The target is a DUF2141 domain-containing protein: MLLSLIAALGSVSVTVSTPNPEGDMYVSICSEDTFLSGACEHGLRRAATAEDVFVFDDVPAGQWAVQVWRDPEGDGEMRTMAFGIPAEPVVISNDPPMNFGPPRFRDAAVTVGEAGVELELSIR

The starting binder is a nanobody (VHH), numbered sequentially along its chain: EVQLVESGGGLVQPGRSLTLSCAASGFTLSFSYVGWYRQAPGKQRELVAAILGDRIKYADSVKGRFTISRDNAKNSIYLQMNSLRPEDTALYYCAANGGNPLKWYWGQGTQVTVSS

All structures and binding effects here are computed predictions, and none comes from an experiment.

## Design 1: F31→I

What does F31→I, in the binder's CDR1, do to the starting design?

The design ranks about the same. The original ring rests against target F83, whereas I31 forms backbone-to-backbone hydrogen bonds with target F83 and G84. Binder Y33 also gains a hydrogen bond to the backbone of target G101. The new bonds may simply offset the lost ring contact. The starting sequence remains the working design.

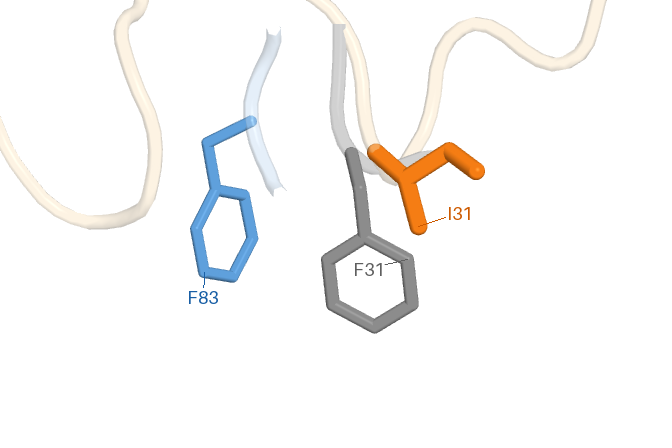
F31→I beside target F83, with the old side chain in gray, the new one in orange and the target in blue. The close-ups each come from a single predicted structure, whose polar contacts are dashed; only those that persist from model to model count as bonds in the text.

## Design 2: N100→L

How does the binder fare with N100→L in CDR3?

It is far inferior by the score. Binder N100 lies against target M78, and a nonpolar leucine might seem a natural partner for methionine. Yet the variant cannot be placed reliably on the target, so its contacts are unknown. One possibility is that asparagine supports the shape of CDR3. N100 stays.

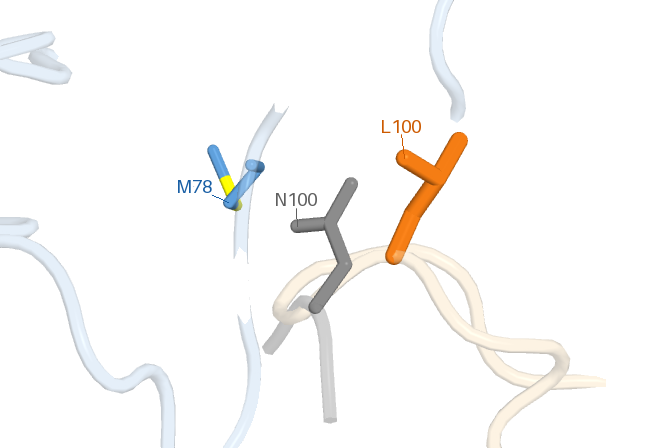
N100→L shown with target M78.

## Design 3: Y33→H

Does the smaller ring of Y33→H in CDR1 make a difference?

The ranking is essentially unchanged. Tyrosine hydrogen-bonds to the backbone of target F100 and lies against target F100 and G101, while histidine only grazes target M98. Binder Y37 picks up contact with target G101, which may partly compensate. Tyrosine thus seems dispensable, although the working design keeps it.

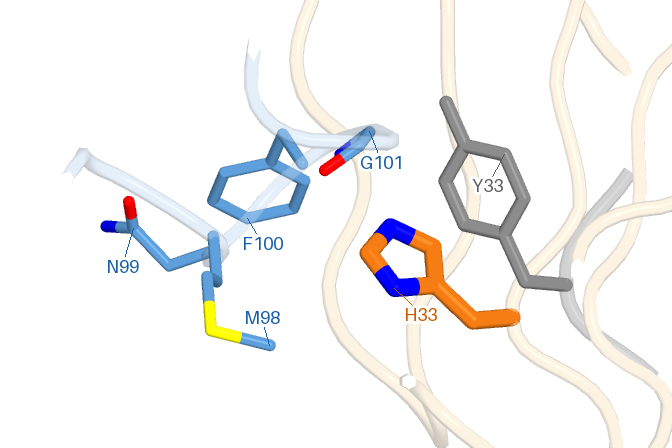
Y33→H with target M98, N99, F100 and G101.

## Design 4: F31→L

What follows when F31→L puts a leucine in CDR1?

This design is level with the working design. The ring's contact with target F83 gives way to a faint touch on target F83 and G84. Loosening that contact has no evident cost, which suggests that the aromatic pairing contributes little. The substitution is not adopted.

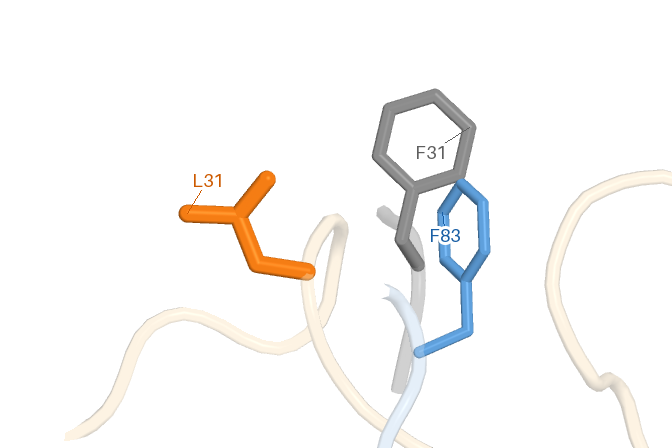
F31→L next to target F83.

## Design 5: F31→R

How does a positive charge at the same position, F31→R, compare?

Predicted binding is about the same. Arginine merely brushes target M81, A82 and F83, where phenylalanine sits against F83, and binder Y33 gains a hydrogen bond to the backbone of target G101. Tolerance of both nonpolar and charged residues suggests a position at the solvent-exposed rim. The working design is unchanged.

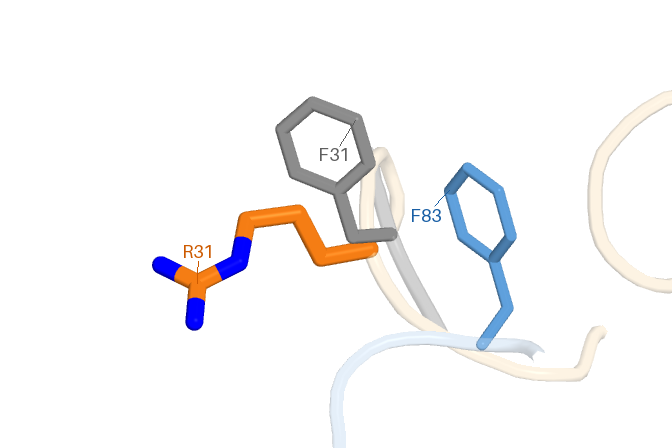
F31→R next to target F83.

## Design 6: Y33→E

What happens when Y33→E replaces a CDR1 ring with an acid?

The design is expected to be a stronger binder. Tyrosine hydrogen-bonds to the backbone of target F100, while glutamate bonds to the backbones of both F100 and G101 and still lies against F100. Binder Y37 moves its own hydrogen bond from the backbone of target F100 to that of G101, and settles against that glycine.

A carboxylate can accept hydrogen bonds from neighboring backbone NH groups, which plausibly suits this target loop. Y33→E enters the working design.

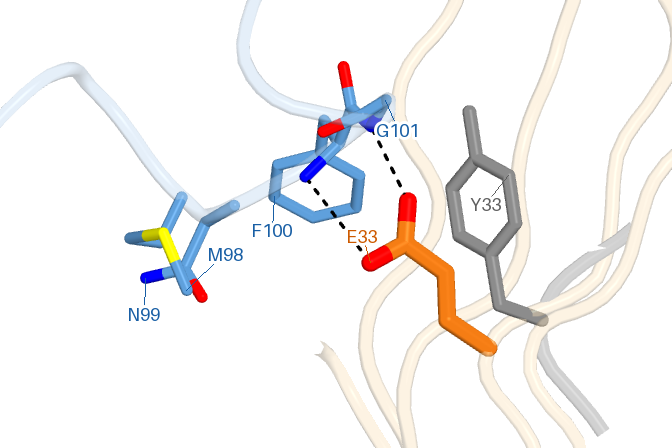
Y33→E with target M98, N99, F100 and G101.

## Design 7: A50→I

With E33 in place, what is the effect of A50→I in CDR2?

The design ranks lower. Alanine only just reaches target F100, and isoleucine makes fuller contact with it. However, binder Y37 loses both its hydrogen bond and its close contact with target G101. The added bulk may shift the target loop, gaining one contact at the expense of others. A50 is retained.

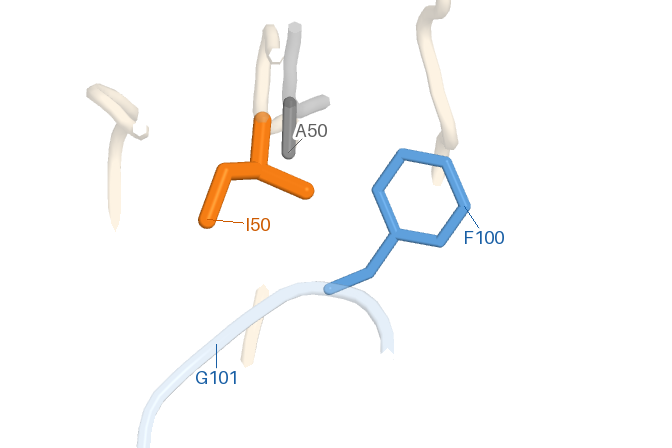
A50→I beside target F100 and G101.

## Design 8: W104→Y

How does exchanging one aromatic residue for another, W104→Y in CDR3, turn out?

The result is expected to be a much weaker binder. W104 makes a backbone-to-backbone hydrogen bond with target L36 and lies against target L36, G101 and P102, bridging separate loops. The tyrosine variant has no dependable modelled position on the target. Its smaller ring probably cannot span the surface that the indole covers, and W104 stays.

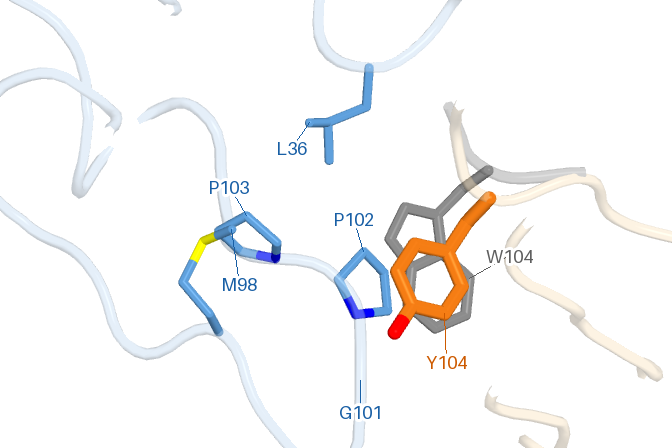
W104→Y laid onto the earlier design's pose, with target L36, M98, G101, P102 and P103.

## Design 9: L102→V

What does shortening a CDR3 side chain through L102→V do?

It sends the design far down the ranking. Leucine sits against Q67, V90 and I92 on the target's strands. Valine keeps those partners and adds target L36, while binder F31 gains contact with target F83 and binder P101 with target M98.

These contacts do not explain the drop. Valine's shorter reach or its branching near the backbone may fit less well. The working design keeps L102.

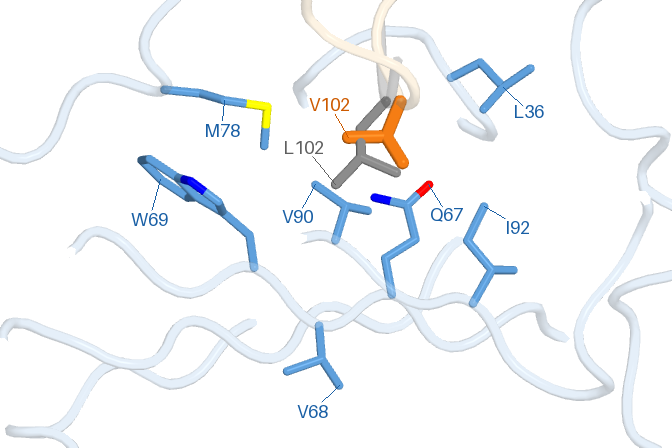
L102→V among target residues including L36, Q67, V90 and I92.

## Design 10: N100→F

Where does a design with N100→F in CDR3 rank?

It ranks far below the working design. Asparagine contacts target M78, and although aromatic rings often pair well with methionine, no trustworthy complex emerges with phenylalanine. As with leaucine's nonpolar chain, the ring may be unable to replace what the small amide does for the loop. The substitution is dropped.

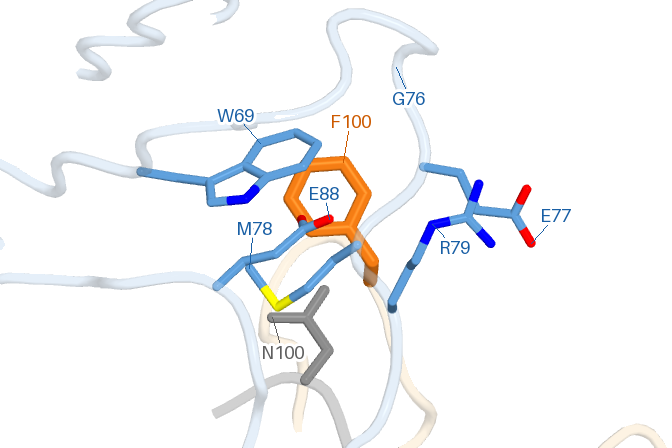
N100→F superposed on the earlier design's pose, with target residues including W69, M78, R79 and E88.

## Design 11: N100→W

And what of N100→W, whose ring can also donate a hydrogen bond?

This design is far inferior by the score. Its placement is too uncertain to say what replaces asparagine's contact with target M78. Leucine, phenylalanine and tryptophan are all bulkier and less polar than asparagine, so size, polarity or backbone preference could each be responsible. N100 is kept.

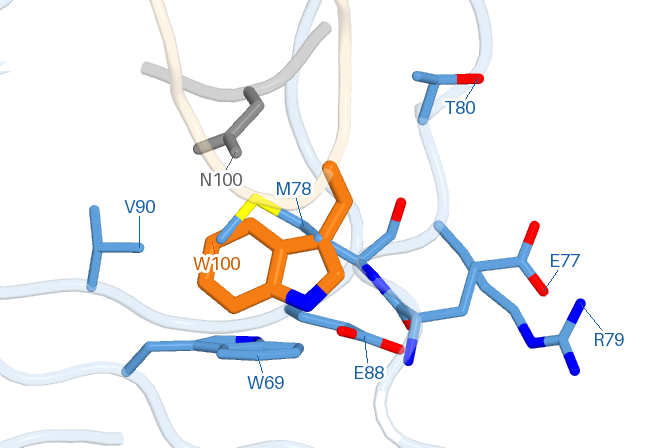
N100→W laid onto the earlier design's pose, with target residues including W69, M78, T80 and V90.

## Design 12: F31→K

How does the working design respond to F31→K in CDR1?

The new design is superior by the score. With E33 present, F31 rests against target T80, whereas lysine only skims target T80 and G84. The contacts do not account for the gain.

A flexible, polar residue may suit an exposed rim, though arginine makes no difference in the earlier Y33 background, so positive charge alone is not an established cause. The working design now carries F31→K + Y33→E.

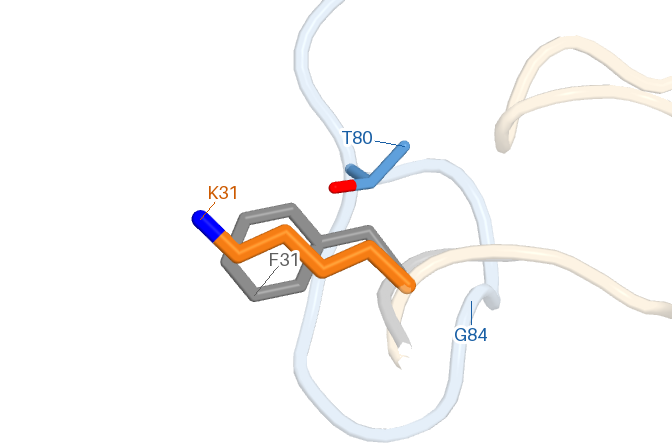
F31→K with target T80 and G84.

## Design 13: E33→N

What comes of E33→N, which puts a shorter, neutral side chain in CDR1?

The design is predicted to bind more weakly. Glutamate hydrogen-bonds to the backbones of target F100 and G101 and lies against F100. Asparagine instead bonds to the backbone of target N99. Taken with the tyrosine and histidine results, this suggests that hydrogen-bonding ability alone is insufficient, and that glutamate's reach or charge matters. E33 remains.

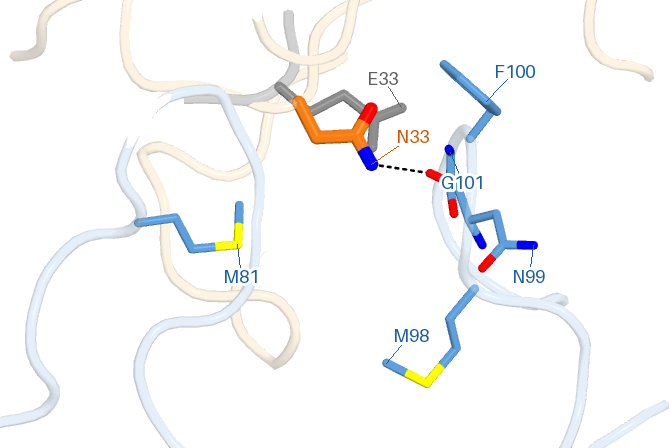
E33→N with target residues including N99, F100 and G101.

## Design 14: G98→Y

How does adding a ring to CDR3 with G98→Y affect the design?

It ranks lower. Glycine and tyrosine both make only glancing contact with target T80, so the ring gains no new partner. Meanwhile binder L52, in CDR2, loses its contact with target N99. Replacing glycine may alter the loop's shape and thereby the seating of the binder. G98 is retained.

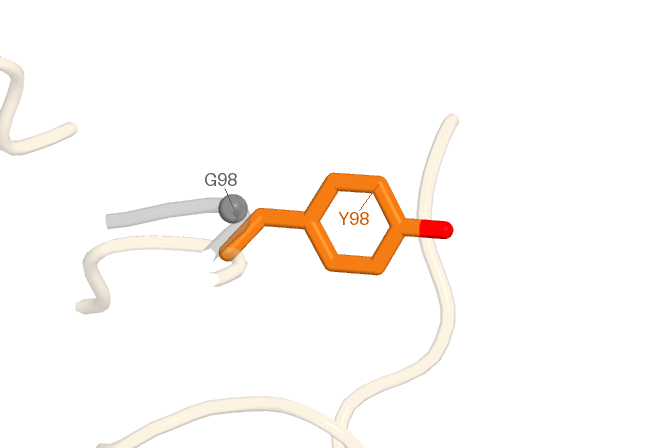
G98→Y, with no target residue close enough to be drawn.

## Design 15: K31→T

Does K31→T, a small uncharged replacement in CDR1, change the outcome?

The two designs are about equal by the score. Lysine's light contact with target T80 and G84 is replaced by a backbone-to-backbone hydrogen bond with G84. That bond does not use the side chain, and the tie suggests that neither lysine's length nor its charge is essential. The working design keeps K31.

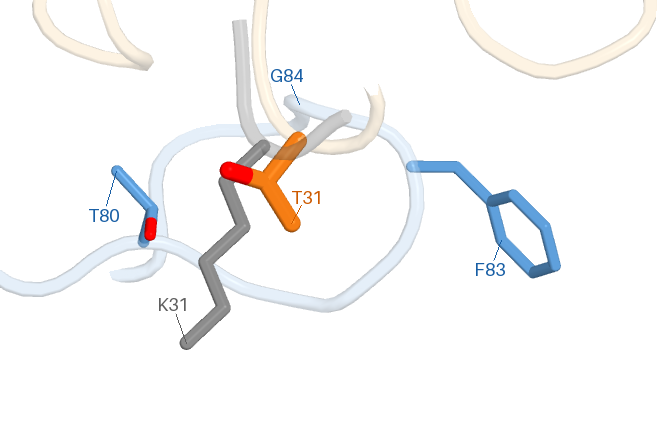
K31→T with target T80, F83 and G84.

## Design 16: G99→T

What results from G99→T in CDR3?

The design is inferior by the score. Glycine lightly touches target M78, T80, G84 and P86, while threonine presses against T80 alone. A branched side chain may hold the loop away from the other residues or restrict a backbone shape that glycine permits. G99 stays.

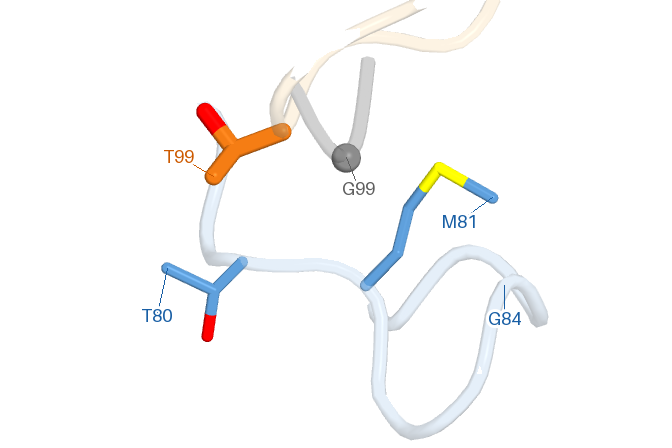
G99→T with target T80, M81 and G84.

## What the target favors

The best design overall carries F31→K + Y33→E. It ranks far above the start, and its interface is predicted with confidence.

Its sequence is: EVQLVESGGGLVQPGRSLTLSCAASGFTLSKSEVGWYRQAPGKQRELVAAILGDRIKYADSVKGRFTISRDNAKNSIYLQMNSLRPEDTALYYCAANGGNPLKWYWGQGTQVTVSS

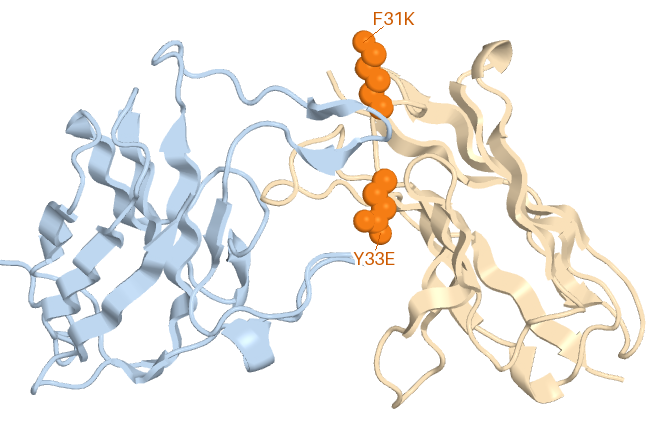
The whole final complex, with the target in pale blue, the binder in pale orange and the side chains from F31→K + Y33→E as orange spheres.

The predictions favor keeping CDR3 intact. They call for a small, polar asparagine at binder position 100 against target M78, leucine at 102 against target Q67, V90 and I92, and tryptophan at 104 across target L36, G101 and P102. Binder P101 meets target P86, V90 and M98, and binder K103 meets target S37 and G38, though neither is varied here.

At the target's F100 and G101, the predictions favor glutamate at binder position 33, hydrogen-bonded to the loop's backbone. Binder A50, L52, R55 and K57 surround target F100, while framework Y37 and W106 of the binder contact target P102. Binder position 31 is permissive, with lysine or threonine preferred alongside E33.

The changes the predictions most disfavor in the binder are large nonpolar residues at 100, valine at 102 and tyrosine at 104. They also argue against asparagine at 33 and added bulk at A50, G98 or G99, even where that bulk makes a closer local contact.